The target is a putative pre-16S rRNA nuclease from Oceanospirillales, possibly a single domain of it.

Target sequence: MSDLYLAFDYGLTRIGVATGQTLTRTASPLTVLKARNGTPNWEHIGALISEWQPAALVVGLPINMDGSDNPITVRARKFAKRLHGRFHLTAHLVDERLSTQEARGLTARHGTDIEHDGALDTAAACVILNQFLQHAP

Starting binder, a 64-residue minibinder: MKLKLSEEEVLRLARAADRYFSRQARRAWNLYESGRISFAEYRRRLRRIRRGRRAVISILEAAQ

Predicted complex (target, then binder):
Amino acid sequence: MSDLYLAFDYGLTRIGVATGQTLTRTASPLTVLKARNGTPNWEHIGALISEWQPAALVVGLPINMDGSDNPITVRARKFAKRLHGRFHLTAHLVDERLSTQEARGLTARHGTDIEHDGALDTAAACVILNQFLQHAP
Amino acid sequence: MKLKLSEEEVLRLARAADRYFSRQARRAWNLYESGRISFAEYRRRLRRIRRGRRAVISILEAAQ
């Protein structure tokens, strides 16, 4: 059984990706994938899964701070279902409420954005996966 | 002569390995995205990184 996971910070134009393992319970940034109106290049996702062989997948669930869904929340749930259907791996959903805000705060505080479209997305994916790893078996 | 690592030593070395392999994976993606290596080469580098990471973790688990 693999002890490695891939996590996704889903968005309509960009999807941040992180990897992590249960031994260290620490996520590391992997890449940012482009998406077109919420549709990613499934070949890129397939390559990540094929080469990294994760035990399961993790998707951030971007719920509003008050706990309600917004349109991107609905799309993220659908993305998780499509991951499961295409790759036959469990796709866990993780509540993003504090984690996404924390990632944005850290990025803004440091003030640099040479890869700024990607830095926030990979930081968010890492926070999502760190949260998941705290409770992973 | 038993060679065992403490739980603390295993975790420290595993974290160092994670940092190293994360840098290699990020470097490989940046090279691919900038057009400096092919997608196939990116995939080969990912496979090598995964294998190296698994080897290190296996060694650390055996030493515990």
């Amino acid at each position: 059984m693999s002890d490695l996971y891939l996590a996704f910070d889903y968005g309509l134009t960009r999807i941040g990706v992180a990897t992590g393992q249960t031994l260290t319970r620490t996520a590391s940034p992997l890449t940012v994938l482009k998406a077109r109106n919420g549709t990613p290049n499934w070949e890129h996702i397939g390559a990540l899964i094929s080469e990294w062989q994760p035990a399961a997948l993790v998707v951030g669930l971007p719920i509003n701070m008050d706990g309600s869904d917004n349109p991107i929340t609905v799309r993220a749930r659908k993305f998780a279902k499509r991951l499961h259907g295409r790759f036959h791996l469990t796709a866990h959903l993780v509540d993003e409420r504090l984690s996404t805000q924390e990632a944005r705060g850290l990025t803004a505080r440091h003030g640099t954005d040479i890869e700024h479209d990607g830095a926030l997305d990979t930081a968010a994916a890492c926070v999502i996966l760190n949260q998941f790893l705290q409770h992973a078996p | 002569m038993k060679l065992k690592l403490s739980e603390e030593e295993v975790l420290r070395l595993a974290r160092a390995a994670d940092r190293y392999f994360s840098r290699q994976a990020r470097r490989a993606w940046n090279l691919y995205e900038s057009g400096r290596i092919s997608f196939a080469e990116y995939r080969r580098r990912l496979r090598r990184i995964r294998r190296g990471r698994r080897a290190v973790i296996s060694i650390l688990e055996a030493a515990q």

The site spans a target helix running through E43, H44, E51 and W52, strand residues including Q21 and P29 to L33, and nearby loops. Two binder helices face it. All structures and outcomes here are a model's predictions, not laboratory measurements.

## Trial 1

What do S22A and R27K, both in binder helix 1, do to the starting design?

Prediction: Affinity increases, and this variant becomes the current lead. Binder S22 grazes target S28 and P29; A22 also brushes target T19, L30 and W52, a partly nonpolar patch that may suit a methyl group. Position 27 has no lasting contact either way. Neither mutation is tested alone.

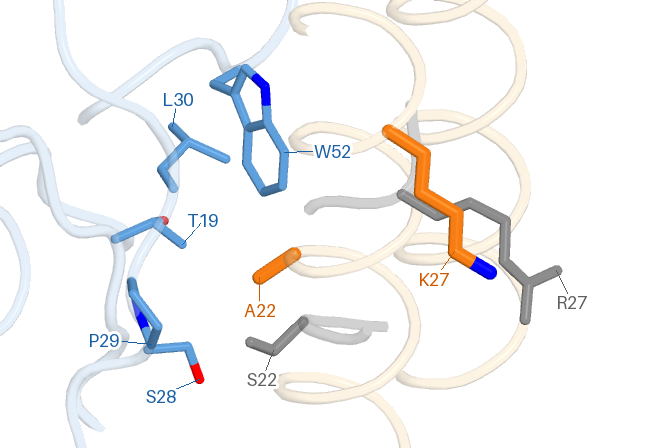
S22A and R27K near target T19, S28, P29, L30 and W52, with old side chains gray, new ones orange and target residues blue. In every panel, a dashed line is a polar contact in that particular model; the text counts only contacts that most of the models share.

## Trial 2

How does A22G in helix 1 fare?

Prediction: It is computed to be strongly unfavorable. The model cannot place the binder reliably. Losing the methyl group may leave a gap beside target P29 and L30, or loosen the helix.

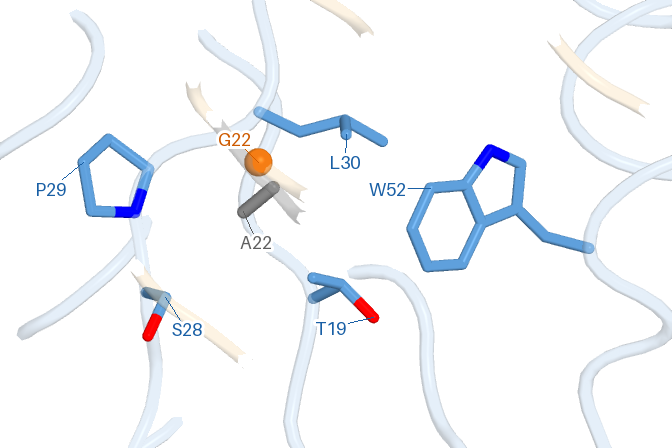
A22G near target T19, S28, P29, L30 and W52.

## Trial 3

What follows from E33Q in helix 1?

Prediction: The variant comes out behind. Both side chains only skim target K34, but glutamine gives up the negative charge, perhaps weakening a long-range attraction to that lysine.

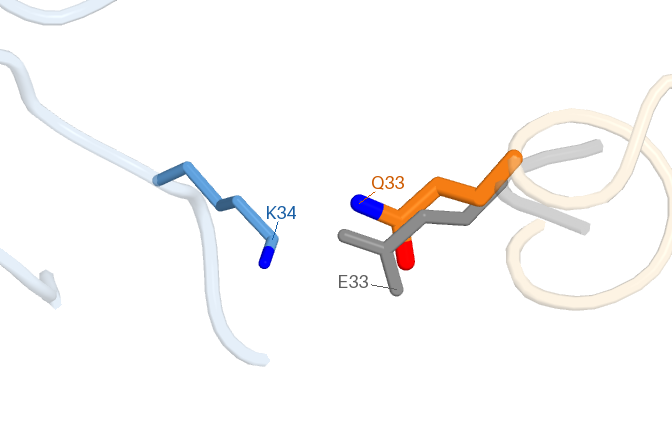
E33Q near target K34.

## Trial 4

What happens with R43S and R53K in helix 2?

Prediction: Affinity decreases sharply, and the binder's placement becomes uncertain. In the current lead, R43 touches target A47, hydrogen-bonds to S50 and forms a salt bridge with E51, while binder R53 rests on target W52. Serine is probably too short to replace R43, though either mutation could be responsible.

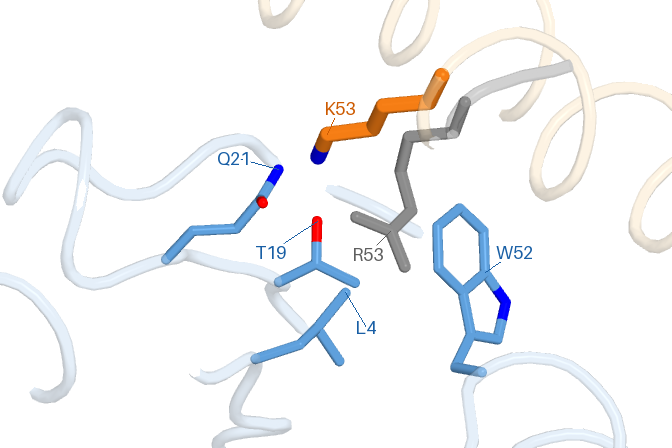
R53K near target L4, T19, Q21 and W52.

## Trial 5

How do A25D in helix 1 and L46Y in helix 2 compare with the current lead?

Prediction: The pair is far inferior by the score, with no dependable binding arrangement. Binder A25 lies close to target L30 and W52, likely poor company for a charge. Binder L46 leans on target E51, where tyrosine may be too bulky.

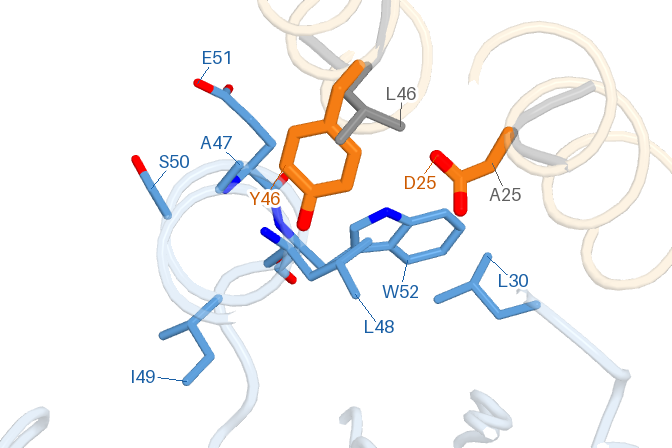
L46Y and A25D, laid onto the earlier design's pose, near target L30 and A47 to W52.

## Trial 6

What do R15Q in helix 1 and R43E in helix 2 bring?

Prediction: The effect is strongly negative, and the model settles on no clear complex. Binder R15 hydrogen-bonds to target T26 and the T24 backbone, which glutamine may not reach. R43E puts an acid where target E51 had a positive partner, so repulsion is plausible.

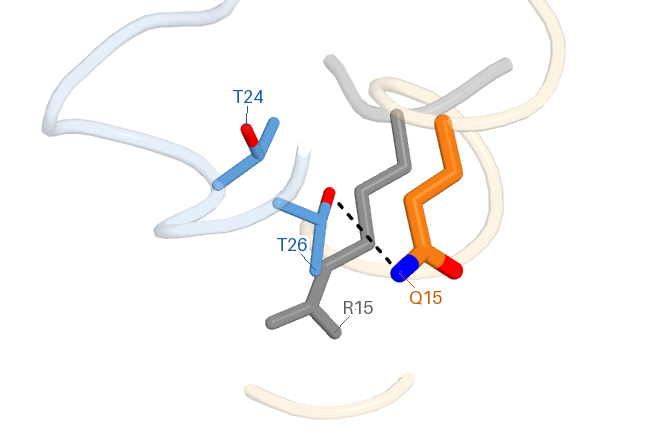
R15Q near target T24 and T26.

## Trial 7

What is the effect of R26P in helix 1?

Prediction: Affinity falls steeply, leaving the docking unresolved. Binder R26 hydrogen-bonds to the backbone of target P29. Proline cannot donate that bond and probably distorts the helix too.

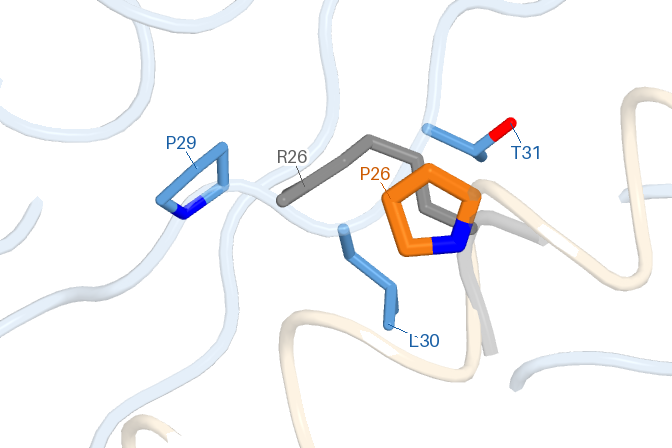
R26P near target P29, L30 and T31.

## Trial 8

How do L46F and I57Y in helix 2 fare?

Prediction: They come out far behind, without a trustworthy placement. Binder L46 sits against target E51, and binder I57 just reaches target Q21. Either ring could crowd the interface, although both failures at position 46 so far involve an aromatic.

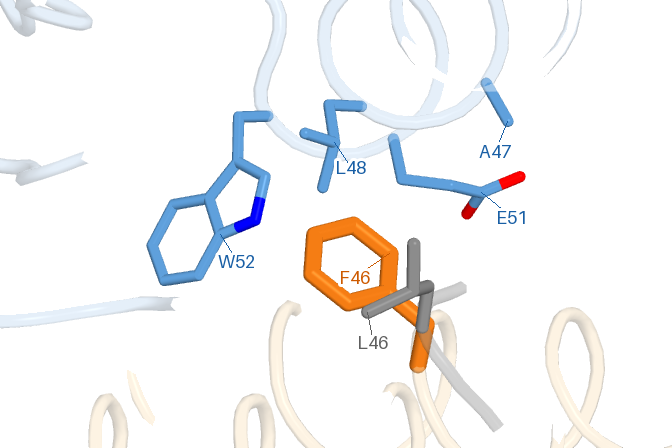
L46F near target A47, L48, E51 and W52.

## Trial 9

What happens when A22G is paired with R54Y in helix 2?

Prediction: The combination is computed to be very unfavorable, again with uncertain docking. A22G alone does the same, so little can be learned about replacing binder R54, which only grazes target Q53.

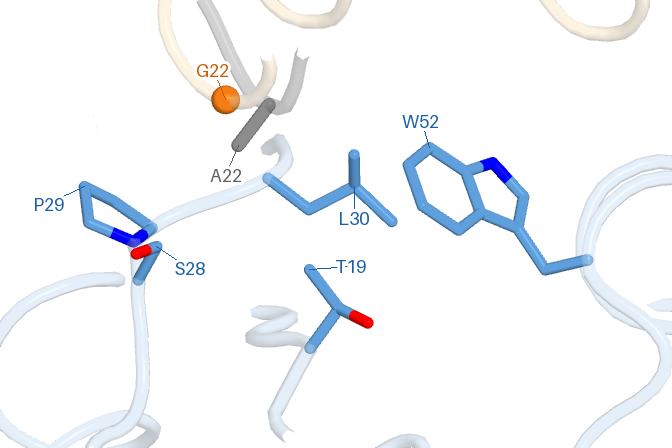
A22G near target T19, S28, P29, L30 and W52.

## Trial 10

What does A25G in helix 1 do?

Prediction: Affinity increases greatly, making this the current lead. Binder A25 brushes target L30 and W52, whereas G25 brushes only L30. Meanwhile binder R50 gains contact with target Q53, and binder R54 hydrogen-bonds to it. Removing the methyl group may let the binder seat more snugly around target W52.

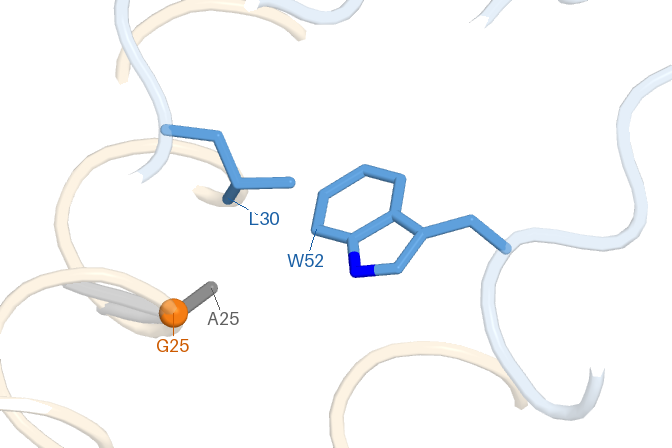
A25G near target L30 and W52.

## Trial 11

What follows from R53Y and S58R in helix 2?

Prediction: The pair is superior by the score and is carried forward. Binder R53 contacts target W52, while Y53 covers both W52 and L4, nonpolar partners suited to a ring. Binder S58 has no stable partner, but R58 reaches target M1. Binder R43 also gains a salt bridge to target E51 as binder R50 loses one. The credit cannot be divided.

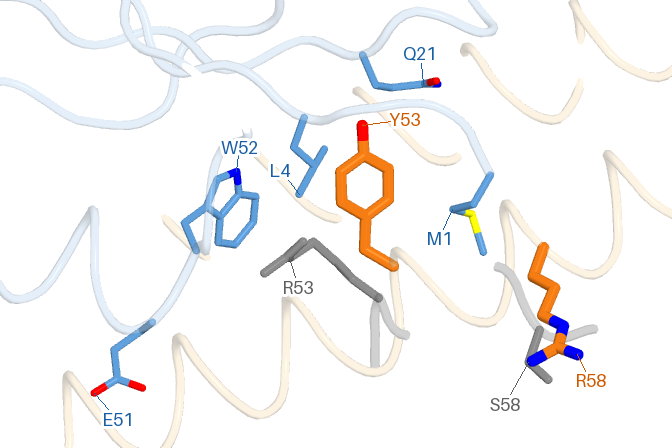
R53Y and S58R near target M1, L4, Q21, E51 and W52.

## Trial 12

How does R47Q in helix 2 compare?

Prediction: The effect is large and negative. The salt bridge from binder R47 to target E51 becomes a neutral hydrogen bond, and binder L46 loses touch with target L48 and W52. The charge pair may help hold this helix in position.

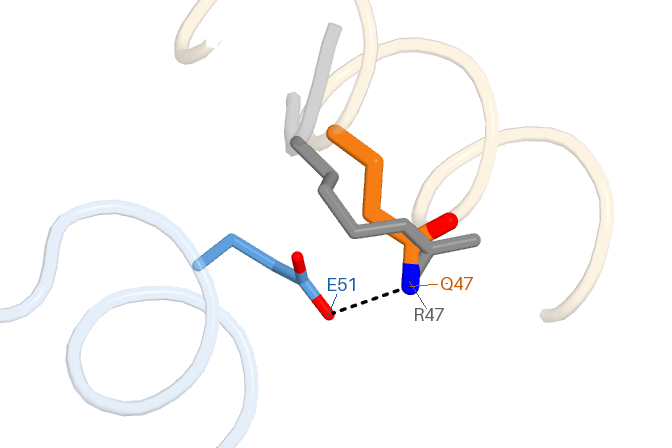
R47Q near target E51.

## Trial 13

What do R47V and R58W in helix 2 bring?

Prediction: Affinity decreases substantially. Binder V47 hardly reaches target E51, and binder L46 loses the same contacts as with R47Q. Binder W58 still meets target M1, so the missing salt bridge is the likelier cause.

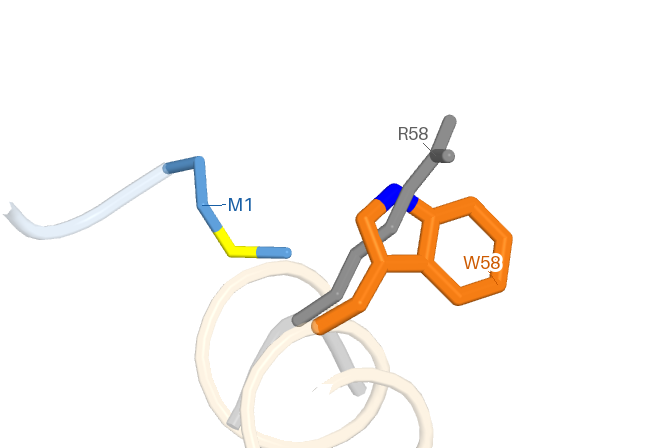
R58W near target M1.

## Trial 14

What happens with Y32S in helix 1 and R58Y in helix 2?

Prediction: This design comes out well behind. Binder Y32 lies against target H44 and hydrogen-bonds to it; serine does neither. Binder Y58 keeps the contact with target M1, which points toward Y32S without isolating it.

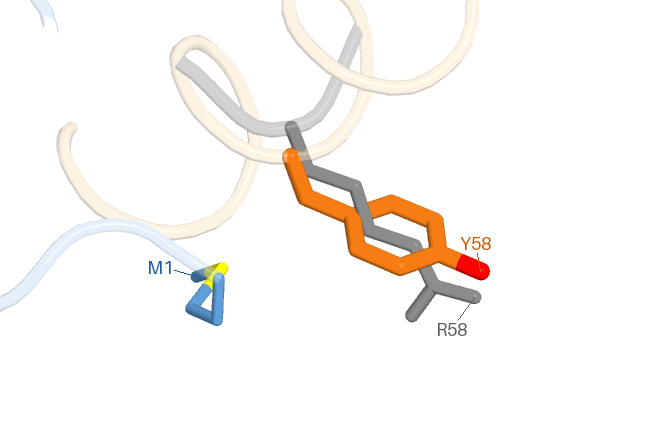
R58Y near target M1.

## Trial 15

How do R15G in helix 1 and F39L in helix 2 fare?

Prediction: They are markedly inferior by the score. Glycine gives up most of binder R15's contact with target T24. Binder F39 spans target E43, H44 and A47, but leucine keeps only E43. Either loss of surface could matter.

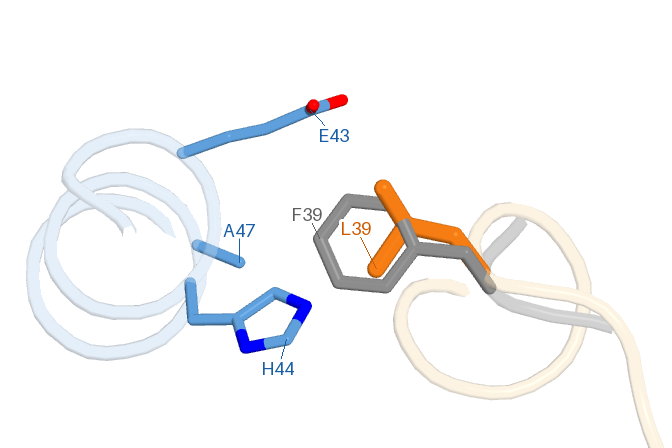
F39L near target E43, H44 and A47.

## Trial 16

What follows from D18E in helix 1 and L46Q in helix 2?

Prediction: The effect is heavily negative, and no reliable complex emerges. Binder D18 hydrogen-bonds to target Q21 and T24, a geometry that a longer acid may upset. Binder L46 nestles against target L48, E51 and W52, where polar glutamine probably fits less well.

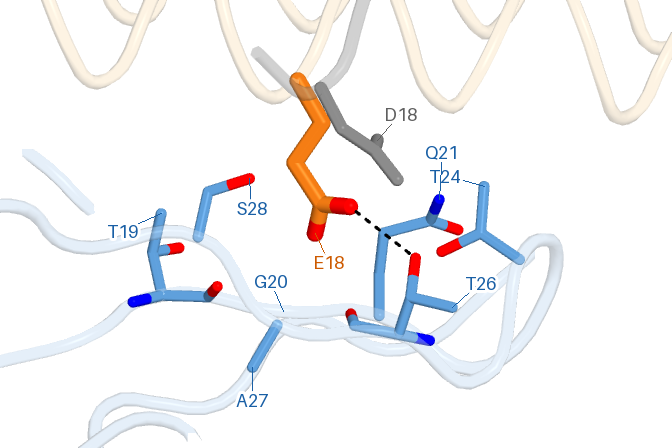
D18E near target T19, G20, Q21, T24, T26, A27 and S28.

## Trial 17

What do R43K and R54E in helix 2 do?

Prediction: Affinity drops considerably. Despite its charge, binder K43 keeps only the contact with target A47, losing arginine's bonds to S50 and E51. Binder E54 abandons R54's contact with target M1 and hydrogen bond to the S2 backbone. Both losses may contribute.

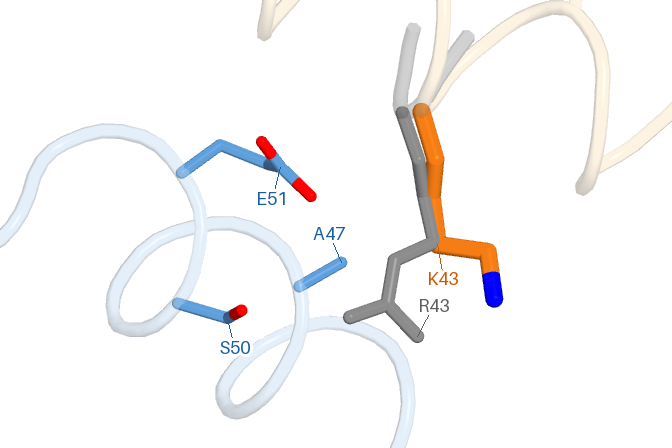
R43K near target A47, S50 and E51.

## What the target wants

The best design comes from trial 11. It carries S22A, A25G, R27K, R53Y and S58R, and its predicted affinity is far above the start's.

Final sequence: MKLKLSEEEVLRLARAADRYFARQGRKAWNLYESGRISFAEYRRRLRRIRRGYRAVIRILEAAQ

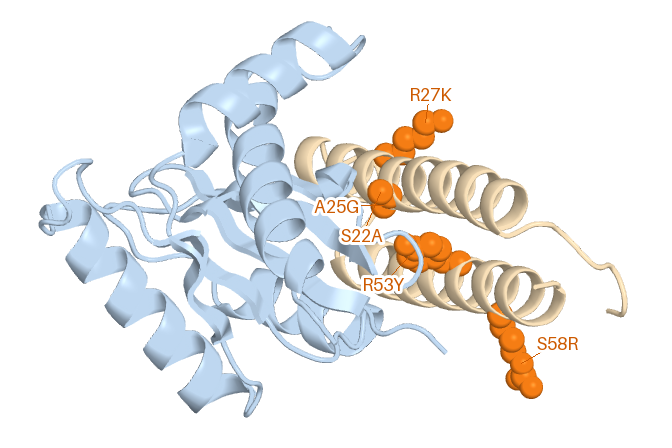
The final complex, with the target pale blue, the binder pale orange and side chains that differ from the start as orange spheres.

Near target L30 and W52, the predictions favor small binder residues, alanine at 22 and glycine at 25. They also favor binder R47 opposite target E51, R26 at the target P29 backbone and E33 near target K34.

Paired mutations give weaker support to binder R43 at target S50 and E51, L46 and Y53 around target W52, and Y32 and F39 around target H44. The same holds for binder R15 and D18 at target T24, and R54 and R58 at target M1. Binder W29, lying along target T31 to L33, is part of the interface but untested.

The predictions argue against glycine at binder position 22, proline at 26 and removing the charge at 33 or 47. More tentatively, they discourage replacing R43, shrinking Y32 or F39, and putting aromatic or polar side chains at 46.